Student: How does a nanobody grip a site made largely of strands, where aromatic and aliphatic side chains lie among histidines and charged groups? The target is an N-acetyltransferase from Lactobacillus.

Target: MFTFYDPHQFFKEYDDNEQLIYHWSMDKIERTDGKVWAINHMFIAPNQNKEAVLDKNMALVMEFAKNTKLPIWPLDPLVVDYFQQHPEFHKVWYHRPAQATN

Starting nanobody: EVQLVESGGGLVQPGGSLRLSCAASGFTVSRTYVGWFRQAPGQEREFVALIYPGGGRTDYEDSAKGRFTISRDNAKNTVYLQMNSLKPEDTGVYFCAALLRGPGDFEVRFYWGQGTQVTVSS

Co-folded model of the target and the binder:
Amino acid sequence: MFTFYDPHQFFKEYDDNEQLIYHWSMDKIERTDGKVWAINHMFIAPNQNKEAVLDKNMALVMEFAKNTKLPIWPLDPLVVDYFQQHPEFHKVWYHRPAQATN
Amino acid sequence: EVQLVESGGGLVQPGGSLRLSCAASGFTVSRTYVGWFRQAPGQEREFVALIYPGGGRTDYEDSAKGRFTISRDNAKNTVYLQMNSLKPEDTGVYFCAALLRGPGDFEVRFYWGQGTQVTVSS
Repeated sequence: MFTFYDPHQFFKEYDDNEQLIYHWSMDKIERTDGKVWAINHMFIAPNQNKEAVLDKNMALVMEFAKNTKLPIWPLDPLVVDYFQQHPEFHKVWYHRPAQATN
Repeated sequence: EVQLVESGGGLVQPGGSLRLSCAASGFTVSRTYVGWFRQAPGQEREFVALIYPGGGRTDYEDSAKGRFTISRDNAKNTVYLQMNSLKPEDTGVYFCAALLRGPGDFEVRFYWGQGTQVTVSS
């Protein structure tokens, strides 16, 4: 069951053959300037459309950022790359690195 | 069985140094996100430092930058936090934590040690 208030969030989806499509999780973490959502890990099955899976799940991440009013700290490299390529996420990116690559 | 055992805490004067150790078992620290968190009395557990799997990239809380260094010894499967220039506001219980997949599911979450007390007082 999905809620914005659970400090640990975990998402997964299976296809019609019970094969995993993706899973990812994030945790609410206390920083000195407030709480953040740290996106821990994202797995996307190799036979899946990576861009489509990311688009779907990052839209959910944006909903979390908006509804909880907390920024996002992406730890997973796939999510970092996505944030770099999608400027709408720059405004929710916790301490976004200037000129840095991840 | 996953275990994280912190040690090296103690009482130290302001300006002093301590090195914390996190001895890990049940997983390989070099393939795992491992971090240090701390909890002062009456406050929530807050992030201090993180070491990334593989090449050893690190992140620090702003209050720790320049004073604390996270590192690991892969042969000992141990993660360290070197704390220099300690201040009274660094006082708290320090926890080692690792991002690991739970049993029976794909869920990745932090697993926590029991903590070690650090007290900085004059």

Tutor: It has to combine nonpolar packing with well-placed polar partners. All structures and outcomes here are computed predictions about the interface, not measurements. Numbering is sequential along each chain, without an antibody scheme. Mutations are always in the binder, and each variant faces the incumbent, the best design so far.

Student: Say we engineer R109->N into CDR3. Gain, loss, or no real change?

Tutor: A large predicted loss. Arginine only grazes target H8, yet with asparagine no reliable binding pose emerges. That faint contact doesn't explain the drop.

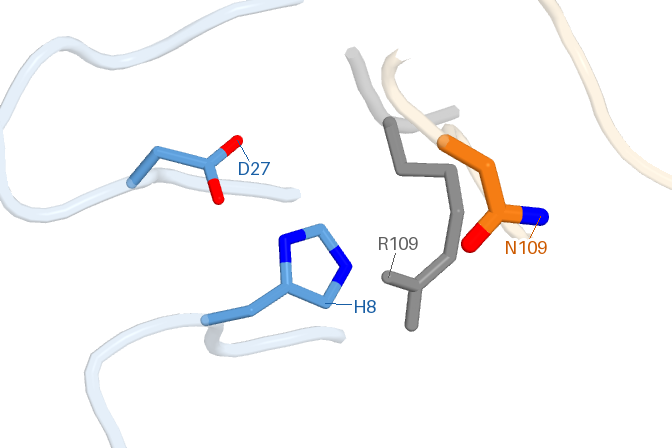
R109->N overlaid on the earlier pose near target H8 and D27, with the old side chain gray, the new one orange and target residues blue. Only one of the repeated predictions is pictured each time, with dashes for its possible hydrogen bonds; only those that persist from model to model count as bonds in the text.

Student: Is binding preserved, improved, or reduced following G104->E?

Tutor: Improved, in the prediction, so this becomes the incumbent. Neither residue at this CDR3 position makes steady target contact. Replacing glycine may restrain the loop, but that is inference.

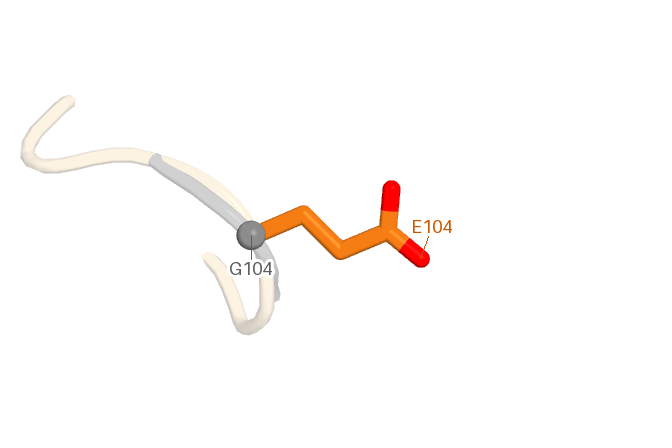
G104->E, with no target residue close enough to draw.

Student: Is Y33->D, in CDR1, a downgrade?

Tutor: Yes, a severe predicted downgrade. Tyrosine hydrogen-bonds to the backbone of target L75, whereas the aspartate variant cannot be placed confidently. A short, charged side chain may sit poorly beside that leucine.

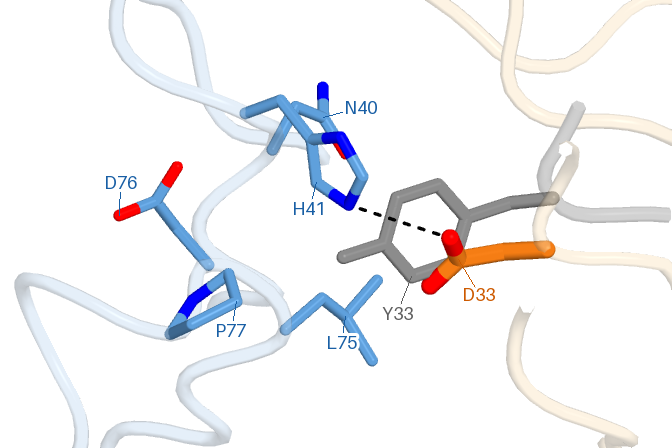
Y33->D beside target N40, H41 and L75.

Student: Is F110->W harmful or helpful?

Tutor: Helpful, as modelled, and it is kept. Both rings at this CDR3 position lie against target D27 and I29, and the larger indole may cover them better. The gain comes although binder V108 loses contact with target H41.

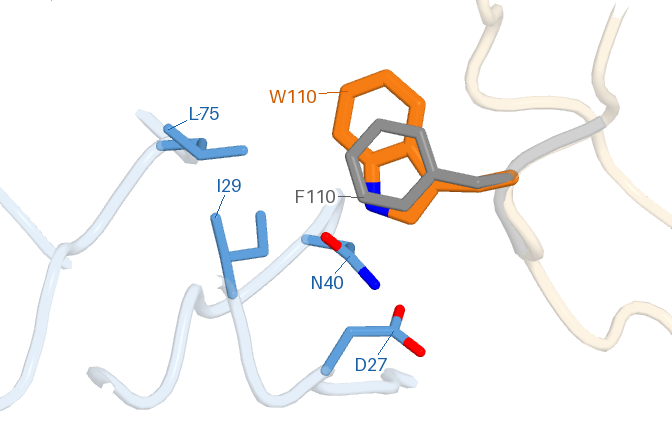
F110->W beside target D27 and I29.

Student: Briefly: E107->P and binding?

Tutor: It is predicted to impair it badly. This CDR3 glutamate hydrogen-bonds to target H8 and rests against H8 and F10. Proline instead touches target F10, H23 and W24, while binder R101 gains a hydrogen bond to that H23. Apparently these don't make up for losing H8 here.

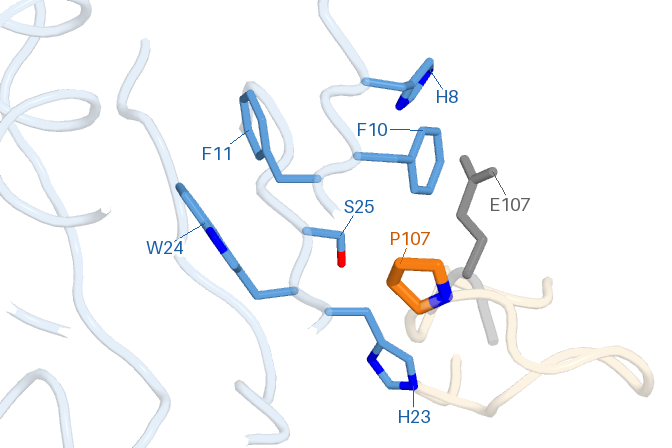
E107->P among target H8, F10, H23 and W24.

Student: Would E107->M disrupt binding?

Tutor: Yes, computed binding weakens. Methionine reaches target F10, F11, K12 and H23, and binder R109 also meets F10. Again, broader packing comes without the hydrogen bond to target H8.

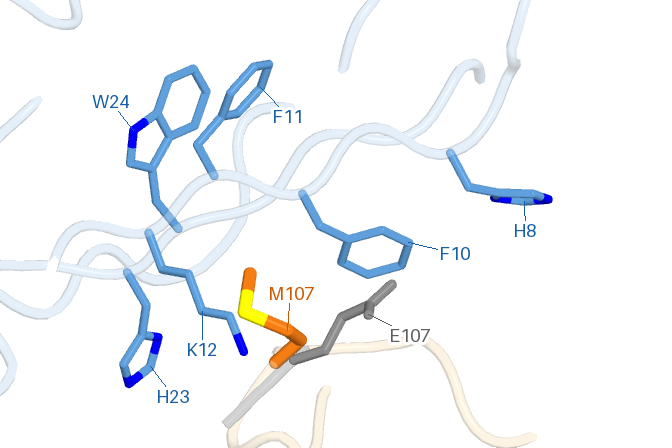
E107->M among target H8, F10, F11, K12 and H23.

Student: Say we put L50->W into CDR2. Gain or loss?

Tutor: A large predicted loss. Leucine nestles against target W73, while tryptophan leaves no convincing pose. The double ring is perhaps too bulky.

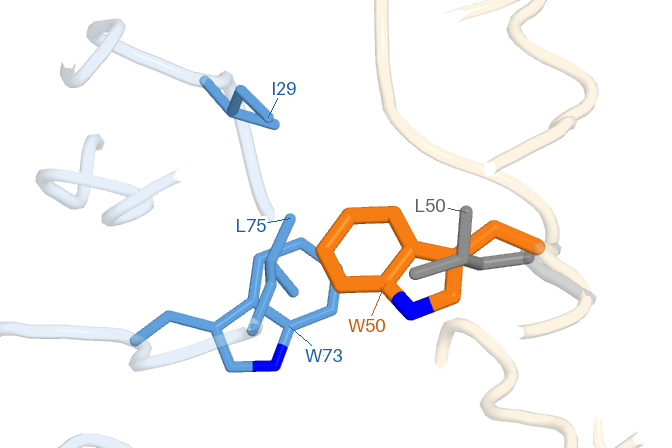
L50->W overlaid on the earlier pose near target I29, W73 and L75.

Student: Is binding preserved, improved, or reduced after Y33->I?

Tutor: Preserved, by prediction, and the incumbent keeps tyrosine. Isoleucine gives up the hydrogen bond and packing with target L75, merely brushing it. That bond therefore seems dispensable, suggesting that aspartate's trouble goes beyond losing it.

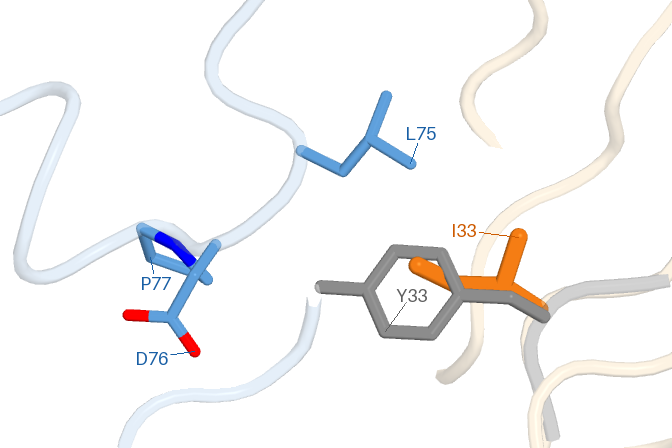
Y33->I near target L75, D76 and P77.

Student: Should Y52->L count as a downgrade?

Tutor: Yes, a predicted downgrade. This CDR2 tyrosine only skims target W73 and L75, and leucine has no lasting contact. Even a light touch from the ring may be useful.

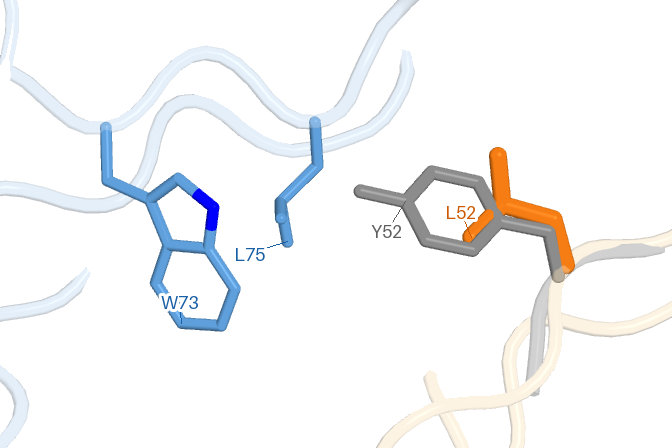
Y52->L near target W73 and L75.

Student: Does E107->F harm or help the complex?

Tutor: It harms the modelled complex. Like methionine, phenylalanine lies against target F10, F11, K12 and H23, but its ring cannot replace glutamate's hydrogen bond to H8.

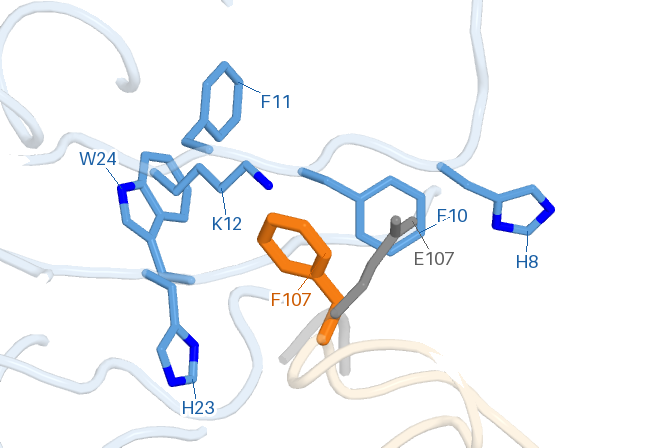
E107->F among target H8, F10, F11, K12 and H23.

Student: And E107->N, briefly?

Tutor: It impairs predicted binding. Asparagine retains only target F10, which binder R109 now touches too. Shorter than glutamate and uncharged, it misses target H8, so polarity alone seems insufficient.

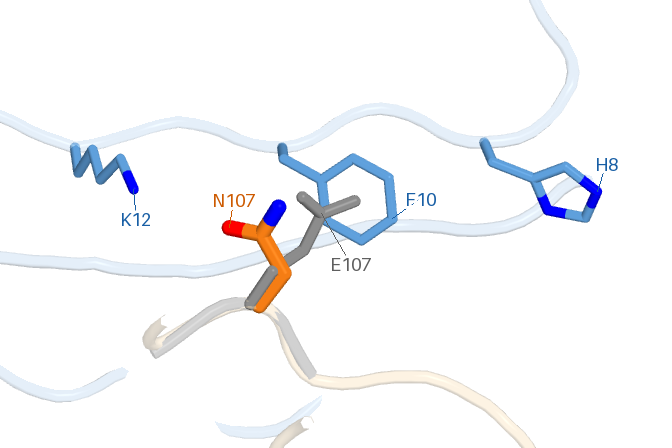
E107->N near target H8, F10 and K12.

Student: Would Y33->I/F106->D/E107->P/V108->E disrupt binding?

Tutor: No, it is predicted to enhance binding, and all four mutations enter the incumbent. Position 33 shifts from target L75 to H41. In CDR3, position 106 trades packing with target L20 and H23, plus a backbone hydrogen bond to H23, for a salt bridge with K12. Binder P107 leaves target H8 and sits against F10, H23 and W24. Binder E108 retains valine's backbone hydrogen bond to target S25, and adds packing against H41 and hydrogen bonds to its side chain and backbone. Binder R101 and R109 also pick up target H23 and F10, respectively.

Proline alone is strongly unfavorable in the predictions, so context matters. The new polar contacts may compensate, but this variant cannot assign credit to any one mutation.

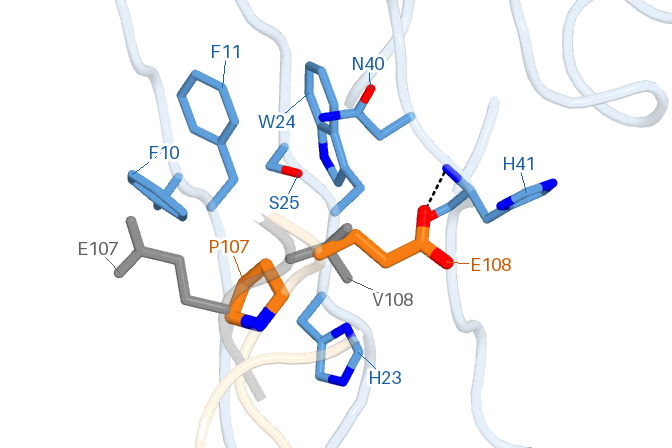
V108->E/E107->P among target F10, H23, W24, S25 and H41.

Student: Say we introduce T32->H/I33->L/Y52->F/G54->S across CDR1 and CDR2. Gain, loss, or no change?

Tutor: A predicted loss. Position 33 moves from target H41 to L75, and position 52 loses its faint touch on W73. Positions 32 and 54 have no steady contact either way. Binder D105 gains target L20, but binder D59 and R101 lose target W73 and H23, respectively, and binder E108 loses its bond to the H41 backbone. No single mutation can be blamed.

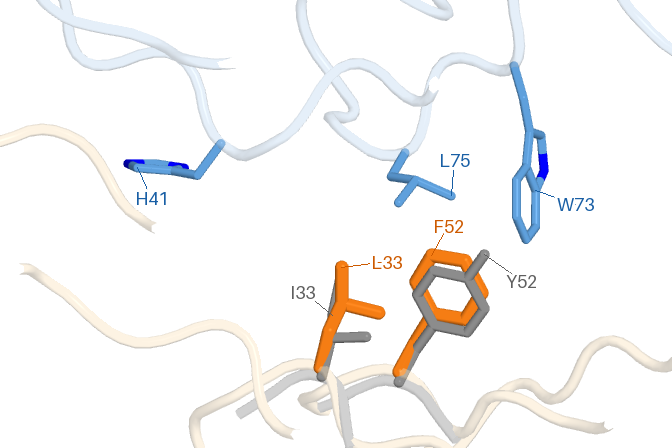
I33->L/Y52->F near target H41, W73 and L75.

Student: Does E108->P preserve, improve, or reduce binding?

Tutor: It reduces computed binding. The backbone bond to target S25 and packing against H41 survive, but the hydrogen bonds to H41 vanish, suggesting that they matter. Binder R109 and W110 also slip from target F10 and I29, respectively.

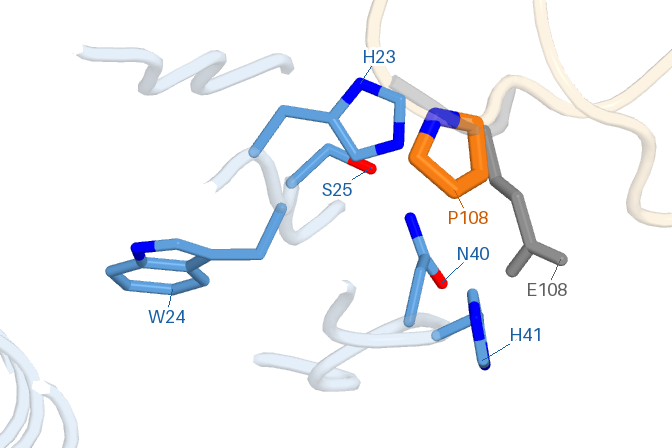
E108->P near target S25, N40 and H41.

Student: Is the reversion I33->Y a downgrade?

Tutor: Yes, a large one in the prediction. Tyrosine leaves target H41 and regains its bond and packing with L75. Meanwhile binder E108 loses its bond to the H41 side chain, and binder W110 loses target I29. Isoleucine, neutral earlier, now matters, perhaps because it lets E108 engage the histidine.

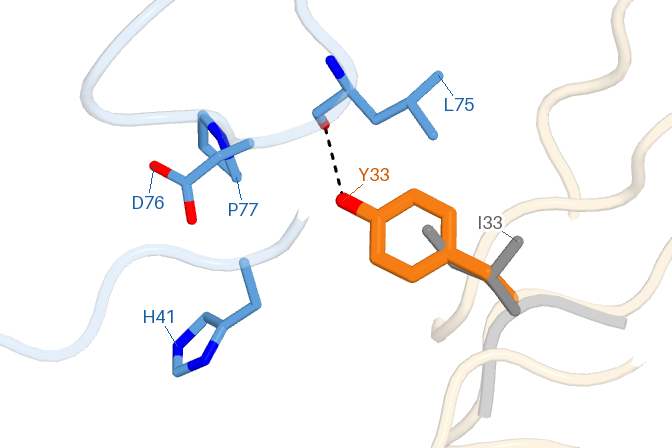
I33->Y near target H41 and L75.

Student: Is L50->Y harmful or helpful?

Tutor: Neither; it is predicted to be roughly neutral, so leucine stays. Tyrosine keeps target W73 and adds L75, while binder W110 loses target I29. The changes may offset each other.

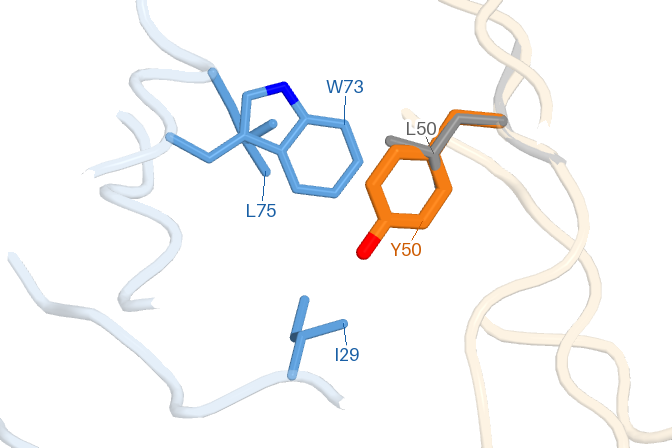
L50->Y near target I29, W73 and L75.

Student: Which design is best overall?

Tutor: The one carrying Y33->I/G104->E/F106->D/E107->P/V108->E/F110->W. It is predicted to bind far better than the start, with a confidently modelled interface.

Final nanobody: EVQLVESGGGLVQPGGSLRLSCAASGFTVSRTIVGWFRQAPGQEREFVALIYPGGGRTDYEDSAKGRFTISRDNAKNTVYLQMNSLKPEDTGVYFCAALLRGPEDDPERWYWGQGTQVTVSS

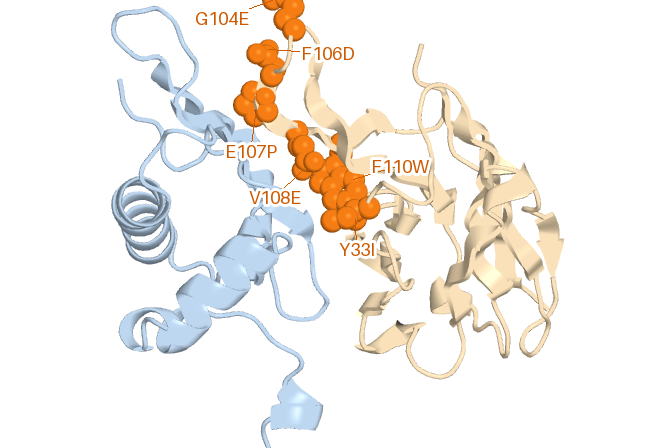
The final complex, with the target pale blue, the binder pale orange and side chains that differ from the start as orange spheres.

Student: So what does this target want from a binder?

Tutor: The predictions favor a CDR3 that mixes acids with rings: D106 for target K12, E108 for target H41, P107 against target F10, H23 and W24, and W110 over target D27 and I29. With that loop they favor aliphatic I33 beside target H41. They also favor keeping R109, Y52 and E104, despite little or no contact.

At position 50, leucine or tyrosine suits target W73. The framework contributes contacts that no mutation here tests: aromatic F37 on target I29, F47 on target R31 and W73, and acidic E44 and E61 paired with target K35 and R31.

The predictions disfavor asparagine at 109, tryptophan at 50, leucine at 52, aspartate at 33 and proline at 108. They also argue against replacing E107 on its own, or restoring Y33 alongside the remodelled CDR3, so these positions are best chosen together.